Side-chain changes in a nanobody designed against a Streptomyces ferredoxin

The target was ferredoxin from Streptomyces, with the sequence: MIPHDVLAVLALPCFSDLSADQVRGAVCVWGDERLTADSAVDLGEQAGPEGHWWPRSCRQHAAERAHRGLFEHAPSCEQCTDAAERCEASLVLYRLVREGRR

The starting nanobody, numbered sequentially along its chain, was: QVQLQESGGGLVQAGGSLRLSCAASRSLSSSDIINWYRQPPGMQRELVATIDSFFFALYADSVKGRFTISRDRARNTVYLQMNSLKPEDTGVYYCNAMYENSSGNYLSIYWGQGTQVTVSS

Folding the sequences together gives this model.
């Protein structure tokens, strides 16, 4: 769903900083908002030394993170600075902004 | 194709104000994101502010509370109001625009030519 390089730009919190509810996807990883199927942005299952976790986010935090990530990413990406037509990371970030602001 | 033209730069004393404009050659759509960057002398381009079509704005920490980004849909223009200017704000200010093509397959990014801002102590 969301590519790993996009997740890196969104800057997921460290696993150790998350509550159990954030780890299981019941609460926004960037806040304290409880999530429903209609309110949540699925950031995709993560696997690491701590096992598996299921980060999710509210739409507003996802849009804010995507917005910041997009323009911080664009100056350093050759595909983006030269009228990059196929920079998948930028397109995904842009869509997260647009969809989260609805 | 989109052409962006920045204006409003100049020489100003510390503590002063400037308003930069970024004018687009075509109508800015409801999905466009407009950004302001600056390049201080001898340094890399850095983020200053960004605004989406829903008027949500983000700012670099170094300018929060002093700079305000806004957009005027009727004039196809985005502004950067810069107050309480410091010598550290000196640099070339660039706007860019991010557009999704009509098919939704690509994201296009267009840069303006830049406008010089010089803040003297």
């Amino acid at each position: 769903m969301i590519p790993h390089d996009v997740l890196a730009v969104l800057a997921l919190p460290c696993f150790s900083d998350l509550s159990a509810d954030q780890v299981r996807g019941a609460v926004c990883v960037w806040g304290d908002e409880r999530l429903t199927a209609d309110s949540a942005v699925d950031l995709g299952e993560q696997a690491g030394p701590e096992g598996h976790w299921w980060p999710r986010s509210c739409r507003q935090h996802a849009a804010e993170r995507a917005h910041r990530g997009l323009f911080e990413h664009a100056p350093s990406c050759e595909q983006c600075t030269d009228a990059a037509e196929r920079c998948e990371a930028s397109l995904v970030l842009y869509r997260l902004v647009r969809e989260g602001r609805r | 194709q989109v052409q962006l033209q920045e204006s409003g730069g100049g020489l100003v004393q510390a503590g002063g104000s400037l308003r930069l404009s970024c004018a687009a050659s075509r109508s800015l759509s409801s999905s466009d994101i407009i950004n302001w960057y600056r390049q201080p002398p001898g340094m890399q381009r850095e983020l200053v502010a960004t605004i989406d079509s829903f008027f949500f704005a983000l700012y670099a920490d170094s300018v929060k509370g002093r700079f305000t980004i806004s957009r005027d849909r009727a004039r196809n223009t985005v502004y950067l109001q810069m107050n309480s200017l410091k010598p550290e704000d000196t640099g070339v200010y660039y706007c860019n625009a991010m557009y999704e093509n009509s098919s939704g397959n690509y994201l296009s990014i267009y840069w303006g030519q830049g406008t010089q801002v010089t803040v003297s102590s």

Every structure and effect described here came from computer prediction, and none was measured.

The first variant combined I51L, F56Y and Y59I in CDR2 and gave a predicted loss against the starting design, which remained the incumbent, the best design so far. The binder's Phe56 had rested against the target's Arg101, Ile51 had grazed the target's His67, and Tyr59 had no consistent partner. The variant could not be placed reliably on the target, leaving the cause open.

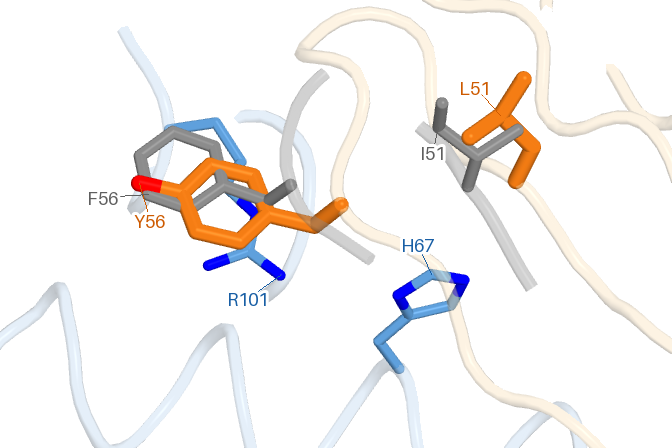
F56Y and I51L are shown with target His67 and Arg101, with old side chains gray, new ones orange and target residues blue. These views use one predicted model apiece and draw its polar contacts as dashes; the text follows the consensus of the predictions, so the two can differ.

I109T, in CDR3, was predicted to be damaging. Isoleucine had packed against the target's Cys80, whereas the smaller, more polar threonine only brushed Cys80 and Glu85. The cost probably came from giving up nonpolar contact.

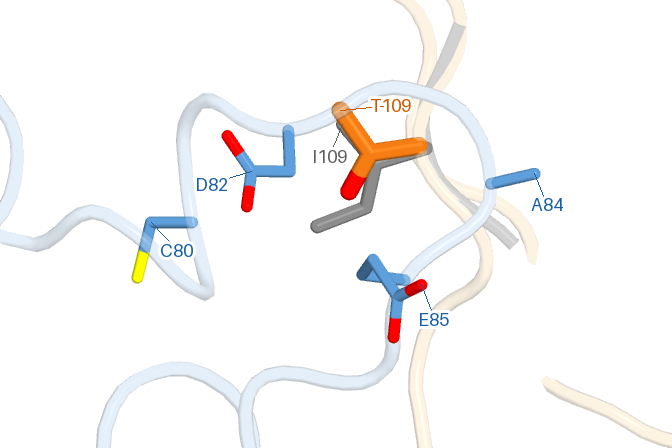
I109T is shown with target Cys80 and Glu85, the old binder overlaid on the new pose.

Together, F54M and Y59N in CDR2 and Y106L in CDR3 brought a predicted loss. Met54 kept phenylalanine's contact with the target's Arg101, Asn59 just reached target Phe71, and the binder's Ile109 picked up target Ala84. Leu106, however, lacked tyrosine's hydrogen bond and close packing with target Arg86, a possible cause that was not isolated.

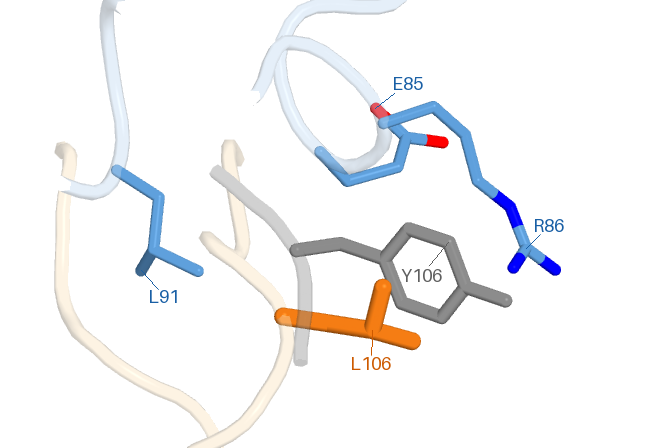
Y106L is shown with target Glu85, Arg86 and Leu91.

F54I, L58G and G104R produced a large predicted loss, with no dependable pose. The binder's Phe54 had lain against target Arg101, Leu58 had covered His67, Arg68 and Phe71, and the Gly104 backbone had hydrogen-bonded to Arg95. Removing the leucine side chain could have uncovered a nonpolar patch, while the new arginine might have been repelled by Arg95.

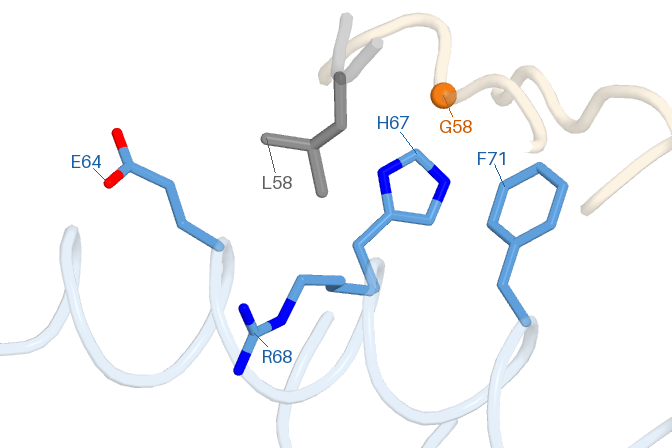
L58G is shown with target His67, Arg68 and Phe71.

Shortening a CDR3 side chain through L107V was predicted to be damaging. Leucine had nestled against the target's Ser90, Leu91 and Tyr94. Valine kept Leu91 but otherwise met Cys87 and Glu88, suggesting that it fitted the original helical site less well.

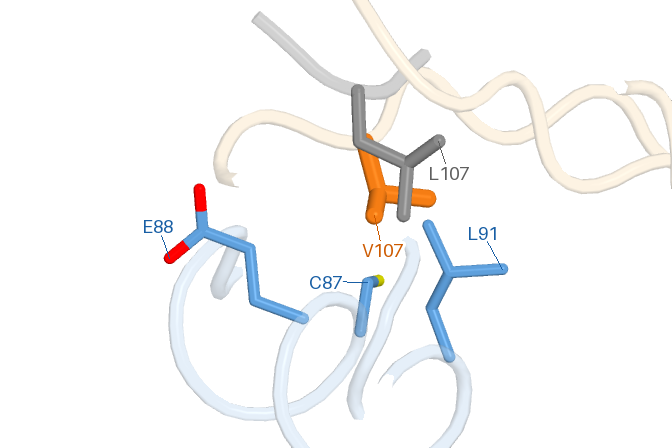
L107V is shown with target Cys87, Glu88 and Leu91, the old binder overlaid on the new pose.

For F56N the result was a predicted loss. Both phenylalanine and asparagine packed against the target's Arg101, so the contacts did not explain the difference.

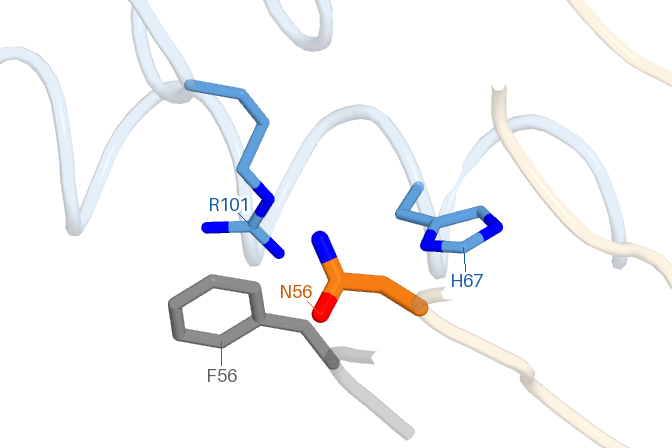
F56N is shown with target His67 and Arg101.

A variant carrying D52Y, E100W and Y106H was predicted to be damaging. The binder's Asp52 had formed a salt bridge with target Arg101, Glu100 had paired with Arg95 and Arg98 while touching Leu91 and Tyr94, and Tyr106 had bonded to Arg86. No reliable pose emerged. Aromatic replacements could not supply the negative charge that had complemented this arginine-rich surface.

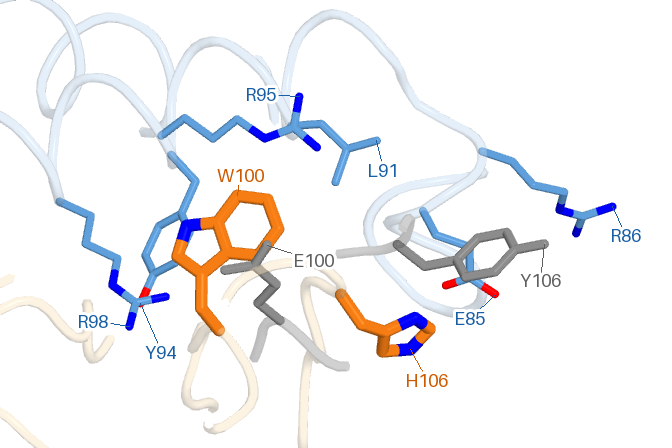
E100W and Y106H are shown with target Arg86, Arg95 and Arg98.

Combining L58R, N105Q and L107T led to a large predicted loss and an uncertain placement. The binder's Asn105 had only skimmed target Leu91, but the leucines had packed around target Phe71 and Tyr94, respectively. Making both more polar, and putting a positive charge near target Arg68, were plausible causes.

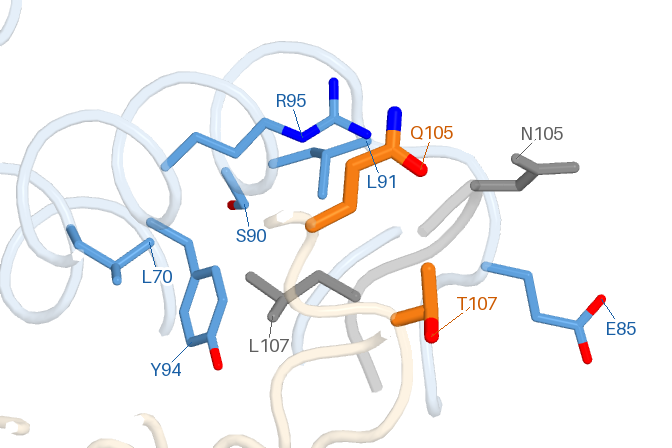
L107T and N105Q are shown with target Ser90, Leu91 and Tyr94, the variant overlaid on the earlier pose.

I33S, D52Q and E100L were jointly predicted to be damaging. In CDR1, Ile33 had contacted the target's His67, Tyr94 and Val97, a surface that a small polar serine would cover poorly. The other changes removed the acids that had paired with target Arg101, Arg95 and Arg98. Without a trustworthy pose, the contributions could not be separated.

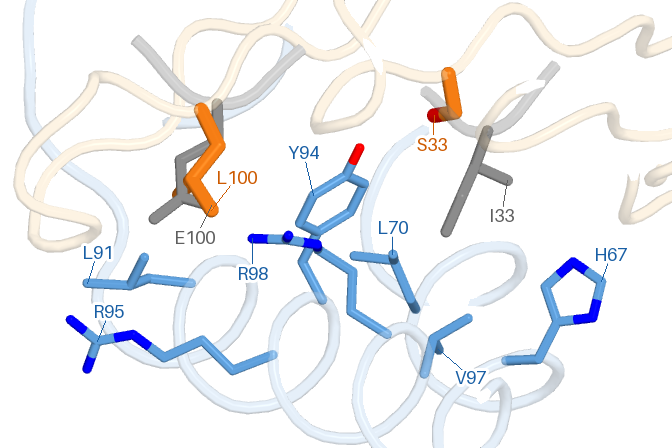
E100L and I33S are shown with target His67, Tyr94, Arg95, Val97 and Arg98.

The set N35D, F56Y and E100N came out as a large predicted loss, with no settled pose. The binder's Asn35 had made no regular contact, and Phe56 had leaned on target Arg101. Asparagine at position 100 was polar but uncharged, so it could not have preserved the salt bridges to target Arg95 and Arg98.

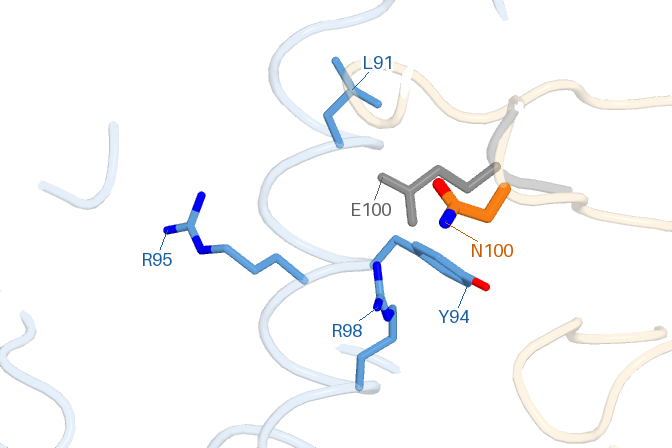
E100N is shown with target Leu91, Tyr94, Arg95 and Arg98.

M98D, in CDR3, was predicted to be damaging. Methionine had only lightly touched the target's Leu70 and Tyr94, yet the variant could not be positioned with confidence. A charge in these nonpolar surroundings may have been costly, or may have disturbed the loop.

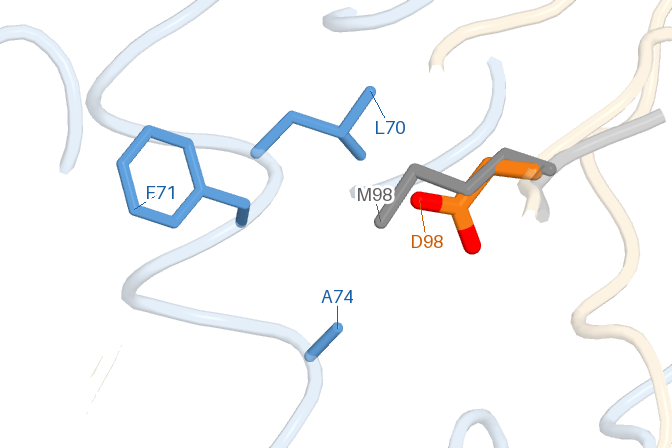
M98D is shown with target Leu70, Phe71 and Ala74, the variant overlaid on the earlier pose.

Removing a side chain with L107G gave a predicted loss. Glycine kept none of leucine's packing on the target's Ser90, Leu91 and Tyr94. Although the binder's Tyr106 now met Leu91, Glu100 lost that contact, Gly104 lost its bond to Arg95, and Ile109 left Cys80. Leu107 thus appeared to help hold the rest of CDR3 in place.

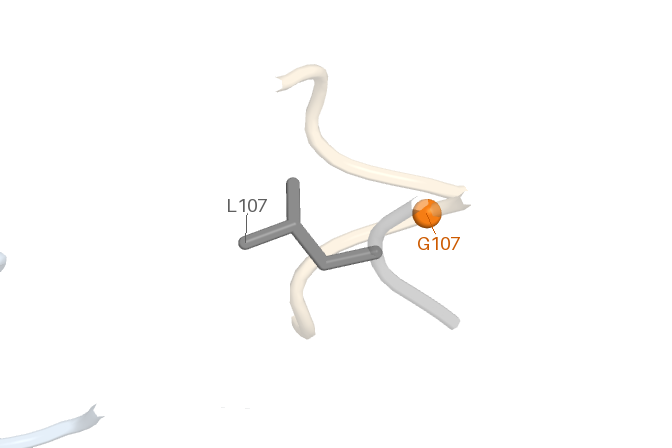
L107G is shown with the old binder overlaid on the new pose and no target residue near enough to draw.

D52T, in CDR2, was predicted to be advantageous, and this variant became the incumbent. Threonine gave up aspartate's salt bridge with target Arg101 and packed against His67 and Val97 instead, which its methyl group probably suited. The binder's Asp32 gained packing and hydrogen bonds with target Tyr94, while Tyr106 lost its packing on Arg86 and Ile109 left Cys80. The salt bridge had evidently been dispensable, perhaps because Asp32 paired with Arg101 in this design.

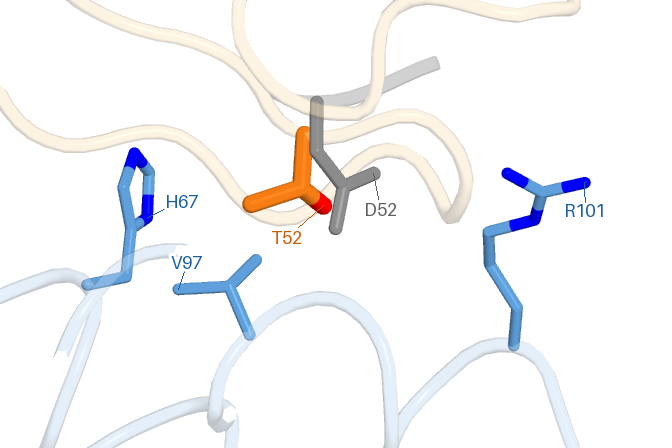
D52T is shown with target His67, Val97 and Arg101.

Against the new incumbent, L107Y was a predicted loss. Tyrosine still packed on the target's Ser90, Leu91 and Tyr94, but its backbone hydrogen bond moved from Arg86 to Cys87 and the pose shifted. The binder's Asn35 and Thr50 now bonded to Tyr94 and Leu47 reached Leu70, while Asp32 lost its hold on Tyr94. The bulkier ring seemed to force a less favorable arrangement.

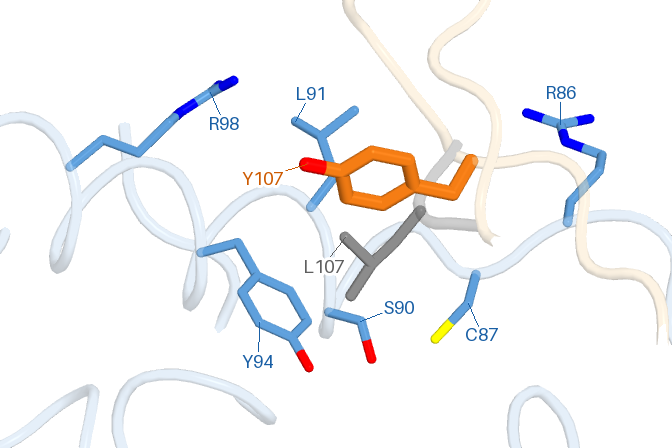
L107Y is shown with target Arg86, Cys87, Ser90, Leu91 and Tyr94.

With D32K, I51Y and E100Q, the predicted loss was large and no credible pose remained. The binder's Ile51 had been marginal to the interface, but Asp32 had engaged target Tyr94, Arg98 and Arg101, and Glu100 had paired with Arg95 and Arg98. Reversing one charge and neutralizing the other probably left the binder poorly matched to these arginines.

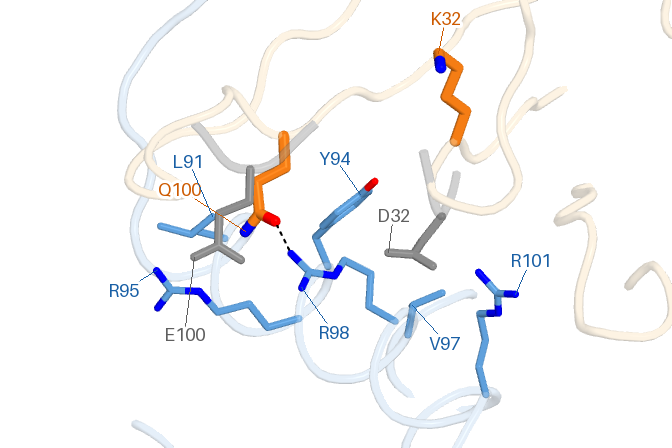
E100Q and D32K are shown with target Tyr94, Arg95, Arg98 and Arg101.

The CDR3 changes N105D, Y106D and L107F were predicted to be damaging as a group. Asp105 gained a backbone hydrogen bond to target Arg95, Asp106 traded packing on Glu85 for Leu91 and a salt bridge with Arg86, and Phe107 kept leucine's packing partners. The binder's Glu100 also gained a backbone bond to Tyr94. Elsewhere, however, Asp32 lost its backbone bond to Tyr94, Ile33 left that ring, and Thr52 left Val97. These losses may have outweighed the new polar contacts.

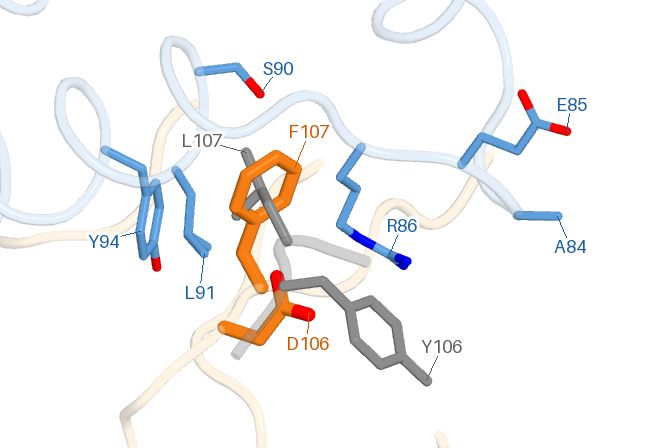
L107F and Y106D are shown with target Glu85, Arg86, Leu91 and Tyr94.

T50S, F56S and S108D together yielded a predicted gain, and the variant replaced the incumbent. Ser50 preserved threonine's hydrogen bond to target His67 and its packing on His67 and Phe71. Phe56 had by then rested on target Glu64, whereas Ser56 only grazed His67. Asp108 had no lasting partner where serine had brushed Ala84, and the binder's Ile33 lost His67. The contacts did not account for the gain, and no single change could be credited.

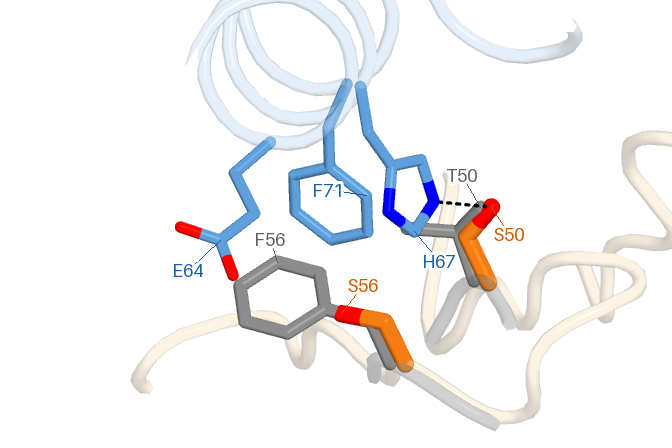
T50S and F56S are shown with target Glu64, His67 and Phe71.

The best design overall carried D52T, T50S, F56S and S108D. It was a large predicted gain over the start, with moderate confidence in the modelled interface.

Its sequence was: QVQLQESGGGLVQAGGSLRLSCAASRSLSSSDIINWYRQPPGMQRELVASITSFFSALYADSVKGRFTISRDRARNTVYLQMNSLKPEDTGVYYCNAMYENSSGNYLDIYWGQGTQVTVSS

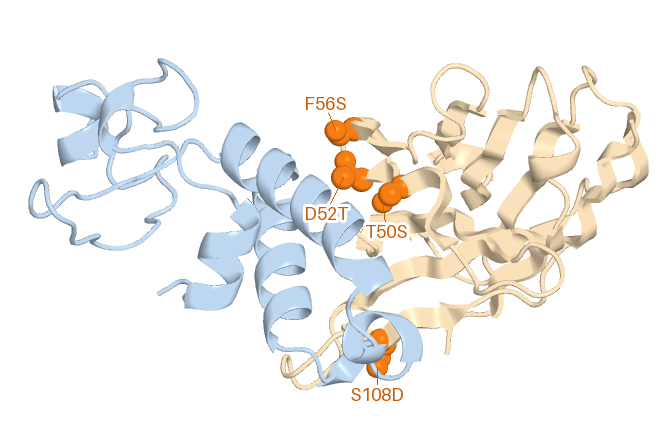
The final complex is shown with the target pale blue, the binder pale orange and the changed side chains as orange spheres.

The predictions favored a binder that covered the target's helical face with well-fitted side chains and met its arginines with selected acids. Leucine at binder position 107 suited target Ser90, Leu91 and Tyr94, where smaller and larger replacements both fared worse. Position 52 favored a compact threonine against His67 and Val97. In the final model, the binder's Ile33 and Met98 also packed on Tyr94, Leu47 and Leu58 covered Phe71, Phe54 lay against Val97 and Arg101, Tyr106 rested on Arg86, and a small hydroxyl side chain at position 50 bonded to His67.

Negative charge appeared best placed at binder positions 32 and 100, facing target Arg95, Arg98 and Arg101, although those acids were only ever replaced alongside other changes. The predictions argued against removing them, making the leucines polar, introducing aspartate at position 98, or assuming that an extra salt bridge would make up for lost packing.